# Shaping an antibody around a phenylalanine loop

A phenylalanine sits next to a leucine in one loop of a WGR domain-containing protein from Gammaproteobacteria, offering a binder an aromatic ring to build around. Here an antibody Fv faced that loop and the neighboring strands.

Target: MLSTWTKIEPTRNCYRFYAISLADDLFNAYVVSCAWGRIGAKKFRRKVVVFNSLEEAMTKIKYEESLRLKHQYQPA

Starting Fv: VH: QVQLQESGPGLVAPSQSLSITCTVSGFSEGSYAMNWVRQPPGKGLEWLGMIRSDGKTAYNSALKSRLSISKDNSKSQVFLKMNSLHTDDTARYYCARTNQTLEMYWGQGTTLTVSS VL: DIVLTQSPASLSASVGETVTITCRASGNINGYLAWYQQKQGKSPQLLVYSANNLADGVPSRFSGSGSGTQYSLKINSLQPEDFGSYYCQHLFGSPWTFGGGTKLEIK

Structure prediction before any mutation:
Amino acid sequence: MLSTWTKIEPTRNCYRFYAISLADDLFNAYVVSCAWGRIGAKKFRRKVVVFNSLEEAMTKIKYEESLRLKHQYQPA
Amino acid sequence: QVQLQESGPGLVAPSQSLSITCTVSGFSEGSYAMNWVRQPPGKGLEWLGMIRSDGKTAYNSALKSRLSISKDNSKSQVFLKMNSLHTDDTARYYCARTNQTLEMYWGQGTTLTVSS
Amino acid sequence: DIVLTQSPASLSASVGETVTITCRASGNINGYLAWYQQKQGKSPQLLVYSANNLADGVPSRFSGSGSGTQYSLKINSLQPEDFGSYYCQHLFGSPWTFGGGTKLEIK
């Protein structure tokens, strides 16, 4: 599952992306990965949050998506 | 602030069993797993295993037949048990807490000497 | 099991120098890589988590990078307190193995 967001405001030199993904690890845990940075750059930031249940992971994903909308990102 | 304190027997004879306790104190939010790690004198770190907050365990593949990790949430304690001790099990044993962002924070460790 | 190979095993450097320690994984660990500092007689302390996130309180002269199977810890402008041992650890699947360590000594 992959959820991608962009914020592009050329007059402010703002070219940002934010990507949210969900994966299992080998321990049968649910890992929500968030990656963000400047579009086209080689380096970006990434953090993960690990959950024991899918329900908790999906709640985190929905929260992160709501923050993107609040901060004027658009679905990509 | 989370604090981790290991306690164990210090000295044990070969072939006996080890039991080490990790006592967790302070406010603990977002915990994912409690780990056991050992370090023989002058050597590197060796992950022994963990217990997840939901009770599921995982162990070092080479040692799993001798290891058992358990917890008592009412006492905020995590236990390491190891059977059939050898002299090369002499090491400093650490408990460590991994939070949900996979940050691991360590106790001070306790020394186990396995000697006749 | 994924094996982590740290390079170099030991390193001599002077205060003010910049050093890089590498950690190579035998399989893809998807950025689930941490770096620790251990001073003699002390517990390991977290420096970097998830490949490139600096732990709270760690000086900005430390940085982590890498992806897939290749990871690095960089220390800019070495300070006297930076000398000690450094370990990488992966947290991808089981077991959560450590690299063999790198001893950083004053030249």
């Amino acid at each position: 599952m992959l959820s991608t967001w962009t914020k592009i405001e050329p007059t402010r030199n703002c070219y940002r992306f934010y990507a949210i993904s969900l994966a299992d690890d080998l321990f049968n845990a649910y890992v929500v990965s968030c990656a963000w940075g400047r579009i086209g750059a080689k380096k970006f930031r990434r953090k993960v949050v690990v959950f024991n249940s899918l329900e908790e992971a999906m709640t985190k994903i929905k929260y992160e998506e709501s923050l993107r909308l609040k901060h004027q990102y658009q679905p990509a | 602030q989370v604090q981790l304190q290991e306690s164990g027997p210090g000295l044990v004879a070969p072939s006996q069993s080890l039991s080490i306790t990790c006592t967790v104190s302070g406010f603990s939010e977002g915990s994912y797993a409690m780990n056991w790690v050992r370090q023989p004198p002058g050597k590197g770190l060796e992950w022994l295993g963990m217990i997840r907050s939901d009770g599921k365990t995982a162990y070092n593949s080479a040692l799993k037949s001798r290891l058992s990790i358990s917890k008592d949430n009412s006492k905020s304690q995590v236990f390491l048990k190891m059977n059939s001790l050898h002299t090369d099990d002499t090491a400093r044993y650490y408990c460590a807490r991994t939070n949900q962002t996979l940050e691991m924070y360590w106790g001070q460790g306790t020394t186990l000497t396995v000697s006749s | 099991d994924i094996v982590l190979t740290q390079s170099p095993a030991s390193l001599s450097a002077s205060v003010g120098e910049t050093v890089t320690i590498t950690c190579r994984a035998s399989g893809n660990i998807n950025g689930y890589l941490a770096w620790y500092q251990q001073k003699q007689g002390k517990s390991p302390q977290l420096l970097v988590y998830s490949a490139n996130n600096l732990a709270d309180g760690v000086p900005s002269r430390f940085s982590g990078s890498g992806s897939g199977t290749q990871y690095s810890l960089k220390i800019n402008s070495l300070q006297p307190e930076d000398f000690g041992s450094y370990y990488c650890q992966h947290l991808f699947g089981s077991p959560w193995t450590f690299g063999g360590g790198t001893k950083l000594e004053i030249k």

Every structure and binding outcome here was computed by a prediction model, and none was measured. Numbering is sequential along each chain. Antibody residues carry a VH or VL label, and the rest belong to the target.

At the start, VH M50, VH A58, VL S94 and VL W96 surrounded the phenylalanine, F27, while VH CDR3 lay along the strand carrying V48 and V50. Each design was made from the best so far, the working design, and compared with it.

## The rim around F27

The first design swapped A to I at VH position 58, S to D at VL 50 and S to R at VL 94, and its predicted outcome was a large loss. The model could not place it reliably. VH A58 and VL S94 had both rested against F27, so larger replacements may have crowded the ring, though the new charge near V48 could also have mattered.

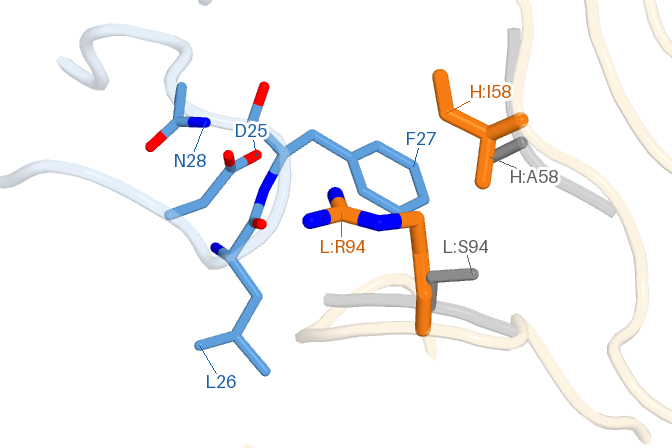
VL S to R at 94 and VH A to I at 58, overlaid on the earlier pose near F27, with old side chains gray, new ones orange and target residues blue. Here and below, any dashes link polar atoms that lie close in one sampled model; some don't hold up in repeat predictions, and the text doesn't count them.

With A to T at VH 58, Y to D at VL 32 and S to D at VL 94, the antibody was expected to bind much less tightly. No dependable pose emerged. The aspartates replaced residues touching V48 and F27, and such hydrophobic neighbors offer a charge little in return for the water it sheds.

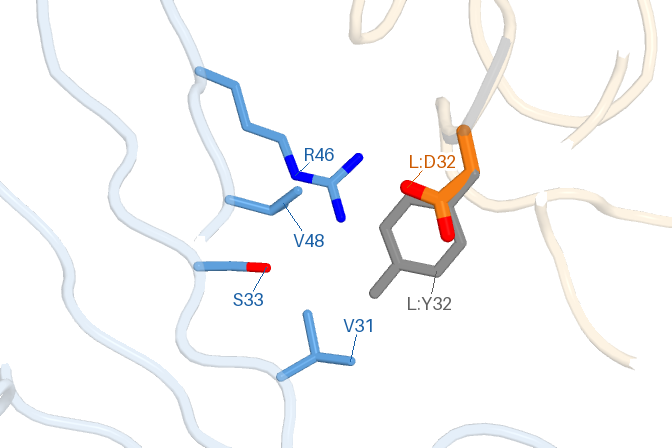
VL Y to D at 32, overlaid on the earlier pose near V31, R46 and V48.

## The strand from R46 to V50

Swapping K to R at VH 56, T to F at VH 101 and Y to V at VL 32 likely lost heavily on binding. VH K56 had hydrogen-bonded to the F27 backbone, VH T101 had grazed V48 and V49, and VL Y32 had leaned on V48. Adding a ring at one spot and removing one at another may have spoiled the fit, but the pose was too uncertain to tell.

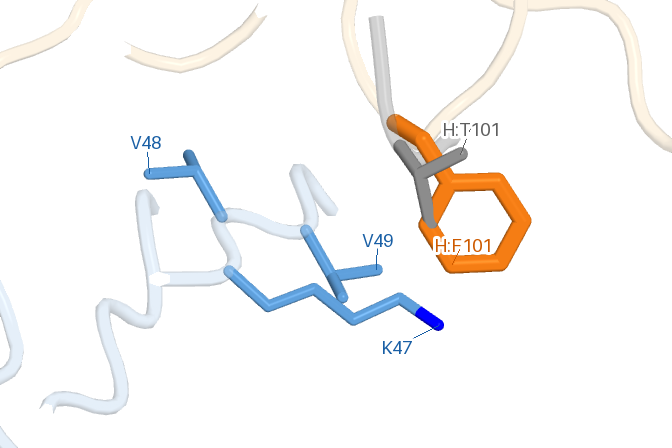
VH T to F at 101, beside K47, V48 and V49.

For predicted binding, N to G at VL 30 with Y to F at VL 32 was strongly detrimental. VL N30 had bonded to R46 through its backbone, which glycine could still do, and phenylalanine kept the ring that met V48. The old contacts therefore did not explain why this design found no settled position.

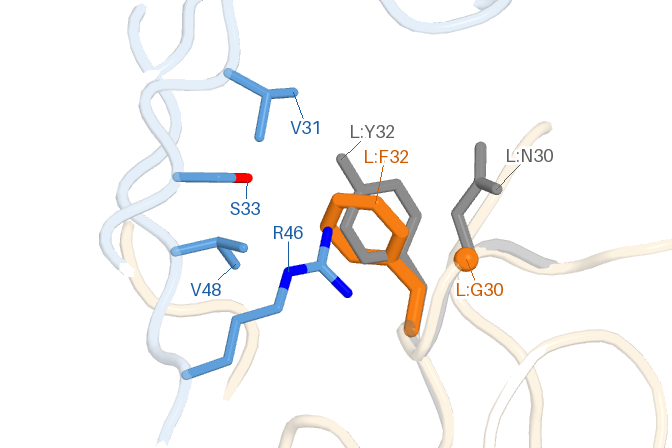
VL Y to F at 32 and N to G at 30, overlaid on the earlier pose near R46 and V48.

Y to I at VH 32 with Y to L at VL 32 was likely a wash. The isoleucine kept contact with V50 but lost A29, and the leucine still met V48. VH D54 left N52, while VH Q100 reached V49 and the VL G93 backbone bonded to D25. These changes may have balanced out, and the starting Fv remained the working design.

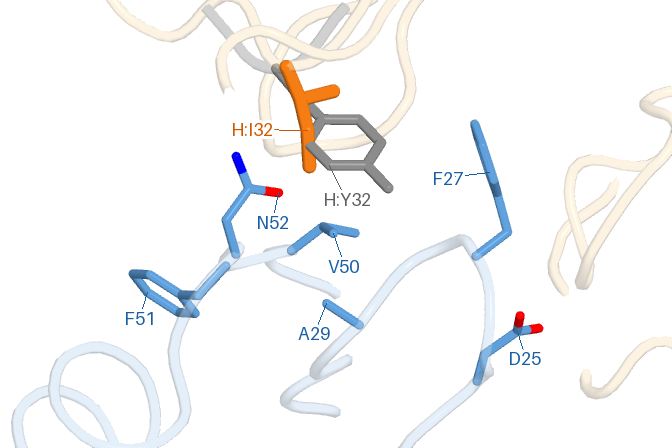
VH Y to I at 32, near A29, V50 and N52.

## CDR2 and CDR3 at F27, V50 and N52

The predicted outcome of A to W at VH 58 with S to T at VL 50 was a gain. Tryptophan offered F27 a broad aromatic face where alanine had offered a methyl group, while threonine, like the serine before it, only brushed V48. VL Y32 also picked up L26. Neither swap could be credited alone, and both entered the working design.

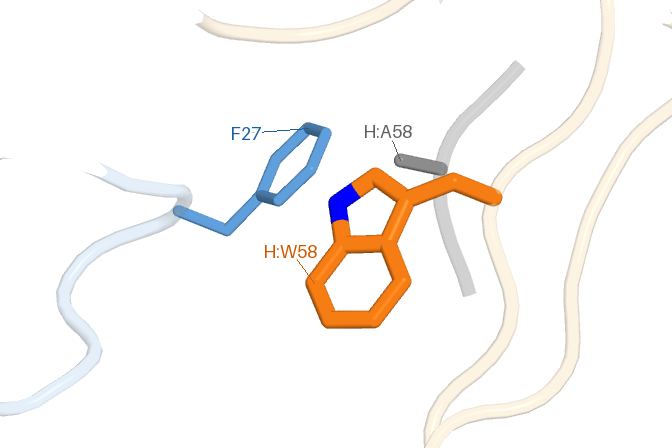
VH A to W at 58, beside F27.

With three VH swaps, D to S at 54, Q to V at 100 and T to S at 101, weaker binding was expected. Valine kept the backbone pairing with V50 and touched V49, but could not supply glutamine's side-chain hydrogen bond to the V50 backbone. Both serines made only faint contact. VH S31 gained contacts from V50 to N52, apparently too little to offset the losses, which included VH R52's bond to N52 and VH Y32's contact with V50.

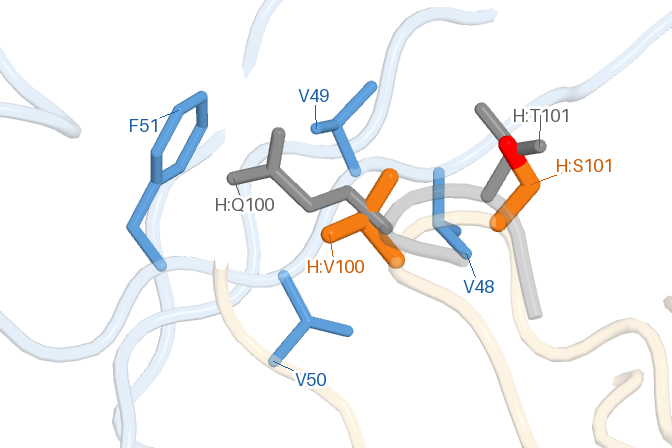
VH Q to V at 100 and T to S at 101, along V48 to F51.

Against the working design, R to L at VH 52 with Y to L at VL 32 likely lost by a wide margin. VH R52 had hydrogen-bonded to N52 and the F27 backbone. VL Y32 by now bonded to D25 and nestled against L26 and V48. Leucine's side chain can form no hydrogen bonds, which may be why the model could not settle on a complex.

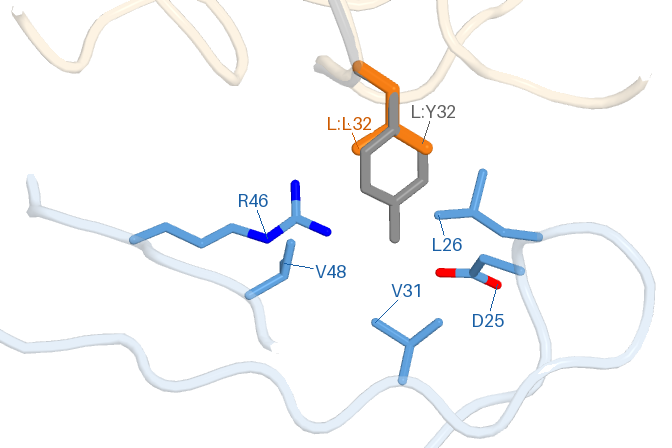
VL Y to L at 32, overlaid on the earlier pose near D25, L26 and V48.

## The patch formed by L26, V48 and V50

For modelled binding, combining Y to H at VH 32, L to F at VH 102 and N to D at VL 52 was very harmful. VH L102 had fitted among L26, V48 and V50, with VH Y32 covering A29 and V50, while VL N52 hardly reached the target. The pose became unreliable, perhaps because a rigid ring fitted the leucine's space poorly, or because histidine covered less hydrophobic surface.

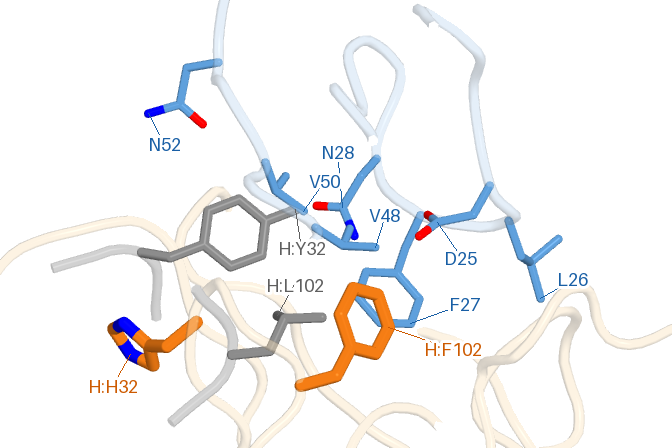
VH L to F at 102 and Y to H at 32, near L26, V48 and V50.

Y to I at VH 32, N to D at VL 30 and Y to K at VL 32 were likely a major setback, and gave no trustworthy pose. VL N30 and VL Y32 had both hydrogen-bonded to D25. Aspartate probably repelled that acid, and although lysine could pair with it, lysine would be a poor substitute for a ring against L26 and V48.

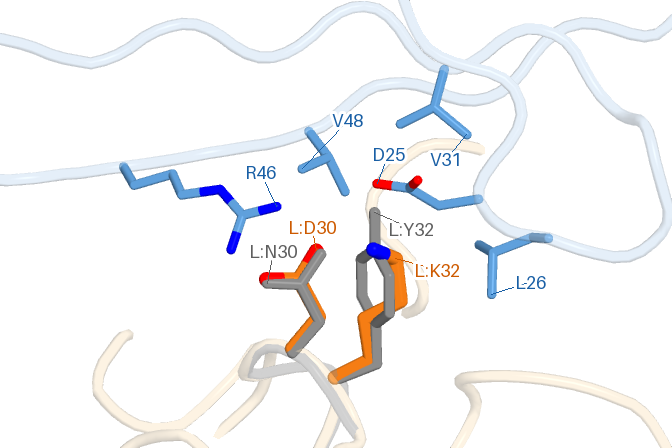
VL Y to K at 32 and N to D at 30, overlaid on the earlier pose near D25, L26 and V48.

The computed outcome for D to V at VH 54, Q to R at VH 100 and G to Y at VL 93 was a steep loss. VH D54 had touched N52, VH Q100 had bonded to V50, and VL G93 had lain just within reach of L26 and F27. The longer arginine or the bulky tyrosine may not have fitted, but the uncertain pose left this open.

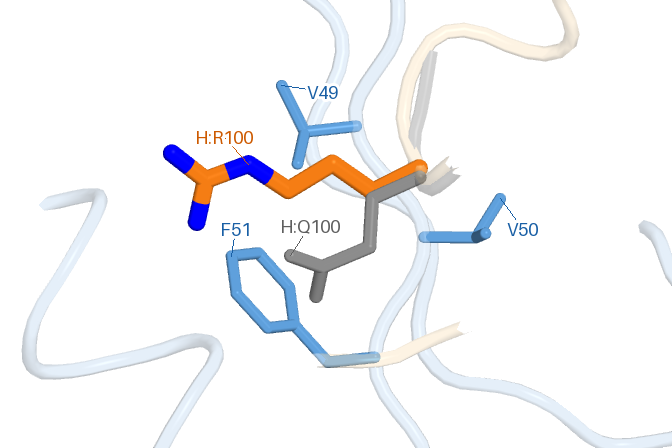
VH Q to R at 100, overlaid on the earlier pose near V49, V50 and F51.

With Y to R at both VL 32 and VL 49, the antibody was expected to bind far more weakly, and no clear pose formed. VL Y32 had spanned D25, L26 and V48, while the framework residue VL Y49 had skimmed K47. Adding positive charges near R46 and K47 plausibly caused repulsion.

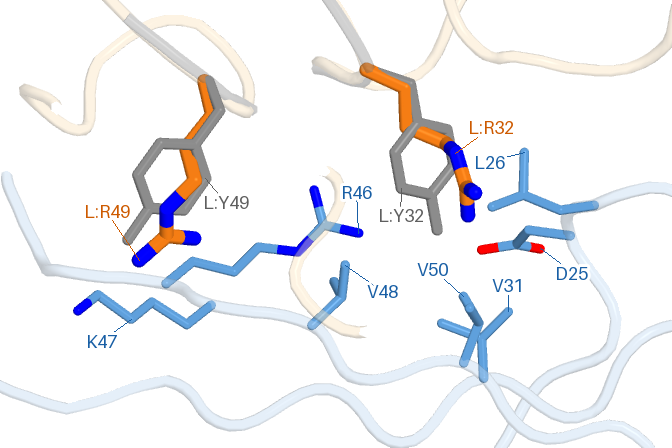
VL Y to R at 32 and 49, overlaid on the earlier pose near D25, R46 and K47.

## Position 32 in each chain

Y to V at VL 32 with G to M at VL 93 likely lost on binding. The short valine made no consistent contact, giving up the tyrosine's hold on D25, L26 and V48. Methionine merely brushed F27 and seemed to offer little compensation.

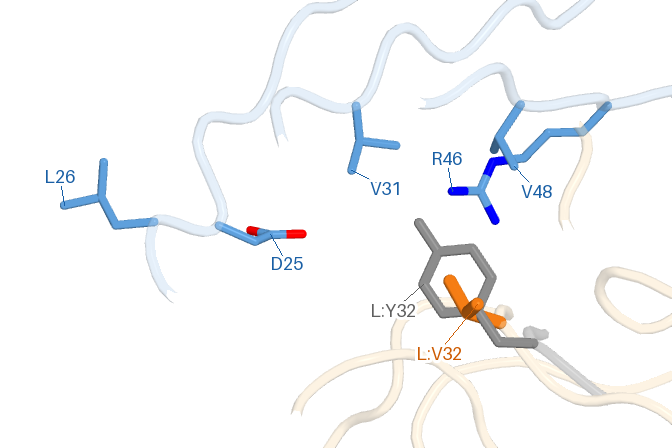
VL Y to V at 32, near D25, L26 and V48.

For predicted binding, Y to I at VH 32 with R to Y at VH 52 was severely detrimental, and the model could not position the antibody with confidence. VH Y32 had covered A29 and V50. Isoleucine there had been tolerated in an earlier pairing, so suspicion fell more on losing the arginine's bonds to F27 and N52.

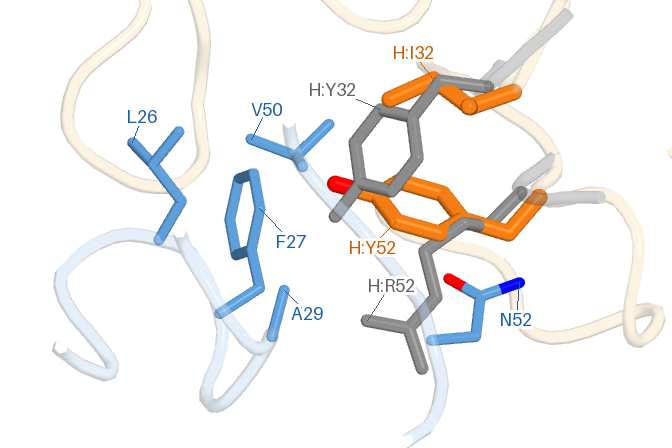
VH R to Y at 52 and Y to I at 32, overlaid on the earlier pose near F27, V50 and N52.

Y to I at VH 32 with Y to L at VL 32, repeated on the updated working design, was likely a setback. As before, the replacements touched V50 and V48, A29 was lost, and VH Q100 gained V49. This time, however, VL Y32 also had contacts with D25 and L26 to lose, which may explain why the same pair had tied earlier.

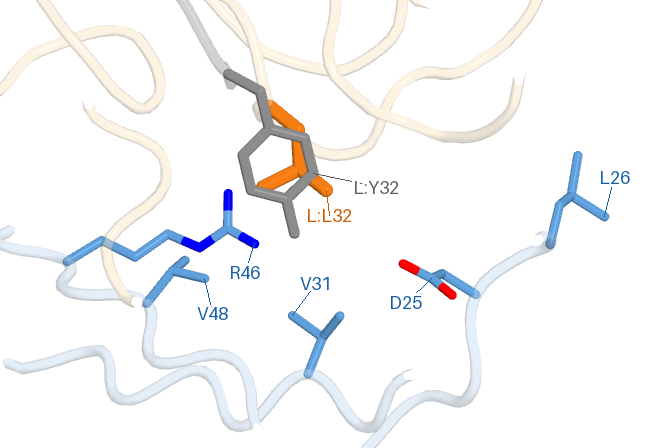
VL Y to L at 32, beside D25, L26 and V48.

## Along the loop from D25 to A29

The predicted outcome of Y to W at VH 32, W back to A at VH 58 and S to G at VL 94 was a gain. The new tryptophan kept A29 and V50, reached L26 and hydrogen-bonded to N52, as suits a broad ring with an NH donor. Alanine still touched F27, while glycine largely withdrew from it.

Elsewhere, VL G93 paired with the D25 backbone, VL W96 gained L26 and VH Q100 gained V49. The smaller residues may have let the loop settle closer, though no swap was isolated. All three entered the working design.

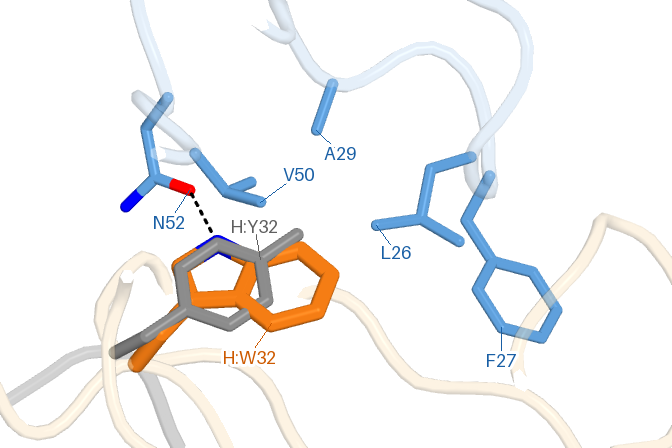
VH Y to W at 32, near L26, A29, V50 and N52.

With R to S at VH 52, G to P at VL 31 and G to L at VL 93, much weaker binding was expected. Serine made no lasting contact where arginine had bonded to F27 and N52. Proline pressed more closely on R46, and leucine touched D25 and L26, but the glycine's backbone bond to D25 disappeared. So did VL N30's bonds to D25 and R46, and VL Y32's packing against D25. The added nonpolar contact apparently could not replace that polar network.

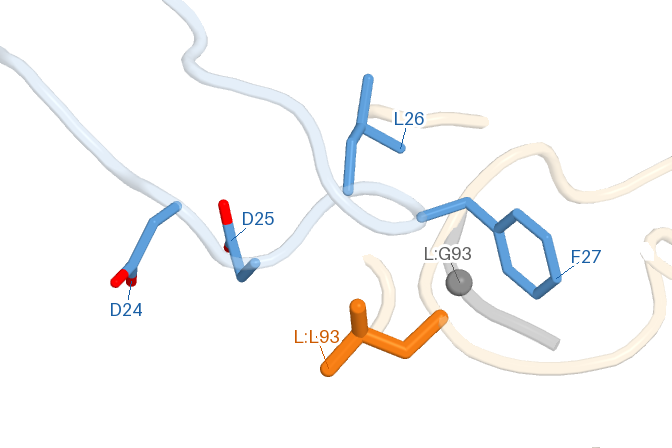
VL G to L at 93, beside D24 to F27.

## What this target wants

The best design overall carried Y to W at VH 32, S to T at VL 50 and S to G at VL 94. Its modelled interface was confident, and it was predicted to bind far better than the start.

Final Fv: VH: QVQLQESGPGLVAPSQSLSITCTVSGFSEGSWAMNWVRQPPGKGLEWLGMIRSDGKTAYNSALKSRLSISKDNSKSQVFLKMNSLHTDDTARYYCARTNQTLEMYWGQGTTLTVSS VL: DIVLTQSPASLSASVGETVTITCRASGNINGYLAWYQQKQGKSPQLLVYTANNLADGVPSRFSGSGSGTQYSLKINSLQPEDFGSYYCQHLFGGPWTFGGGTKLEIK

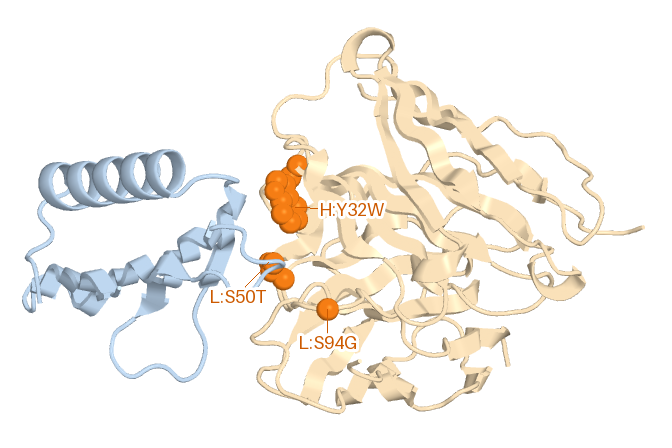
The final complex, with the target pale blue, the antibody pale orange and side chains that differ from the start as orange spheres.

Because swaps always came in groups, the position-by-position lessons are inferences. The predictions favor hydrophobic cover for F27 from VH W47, VH M50 and VL W96, with either alanine or tryptophan workable at VH 58 and a small residue at VL 94. Over L26 and V50, they favor tryptophan at VH 32 and leucine at VH 102.

Around that core, they favor hydrogen-bonding side chains: arginine at VH 52 for the F27 backbone and N52, glutamine at VH 100 for the V50 backbone, and asparagine at VL 30 and tyrosine at VL 32 for D25. Glycine at VL 93 appears to suit close backbone pairing with D25.

The predictions argue against charges beside the hydrophobic core, another acid near D25, positive charge near R46 and K47, and bulk at VL 93. They also discourage replacing VH R52 or VL Y32, since no design that did so improved predicted binding.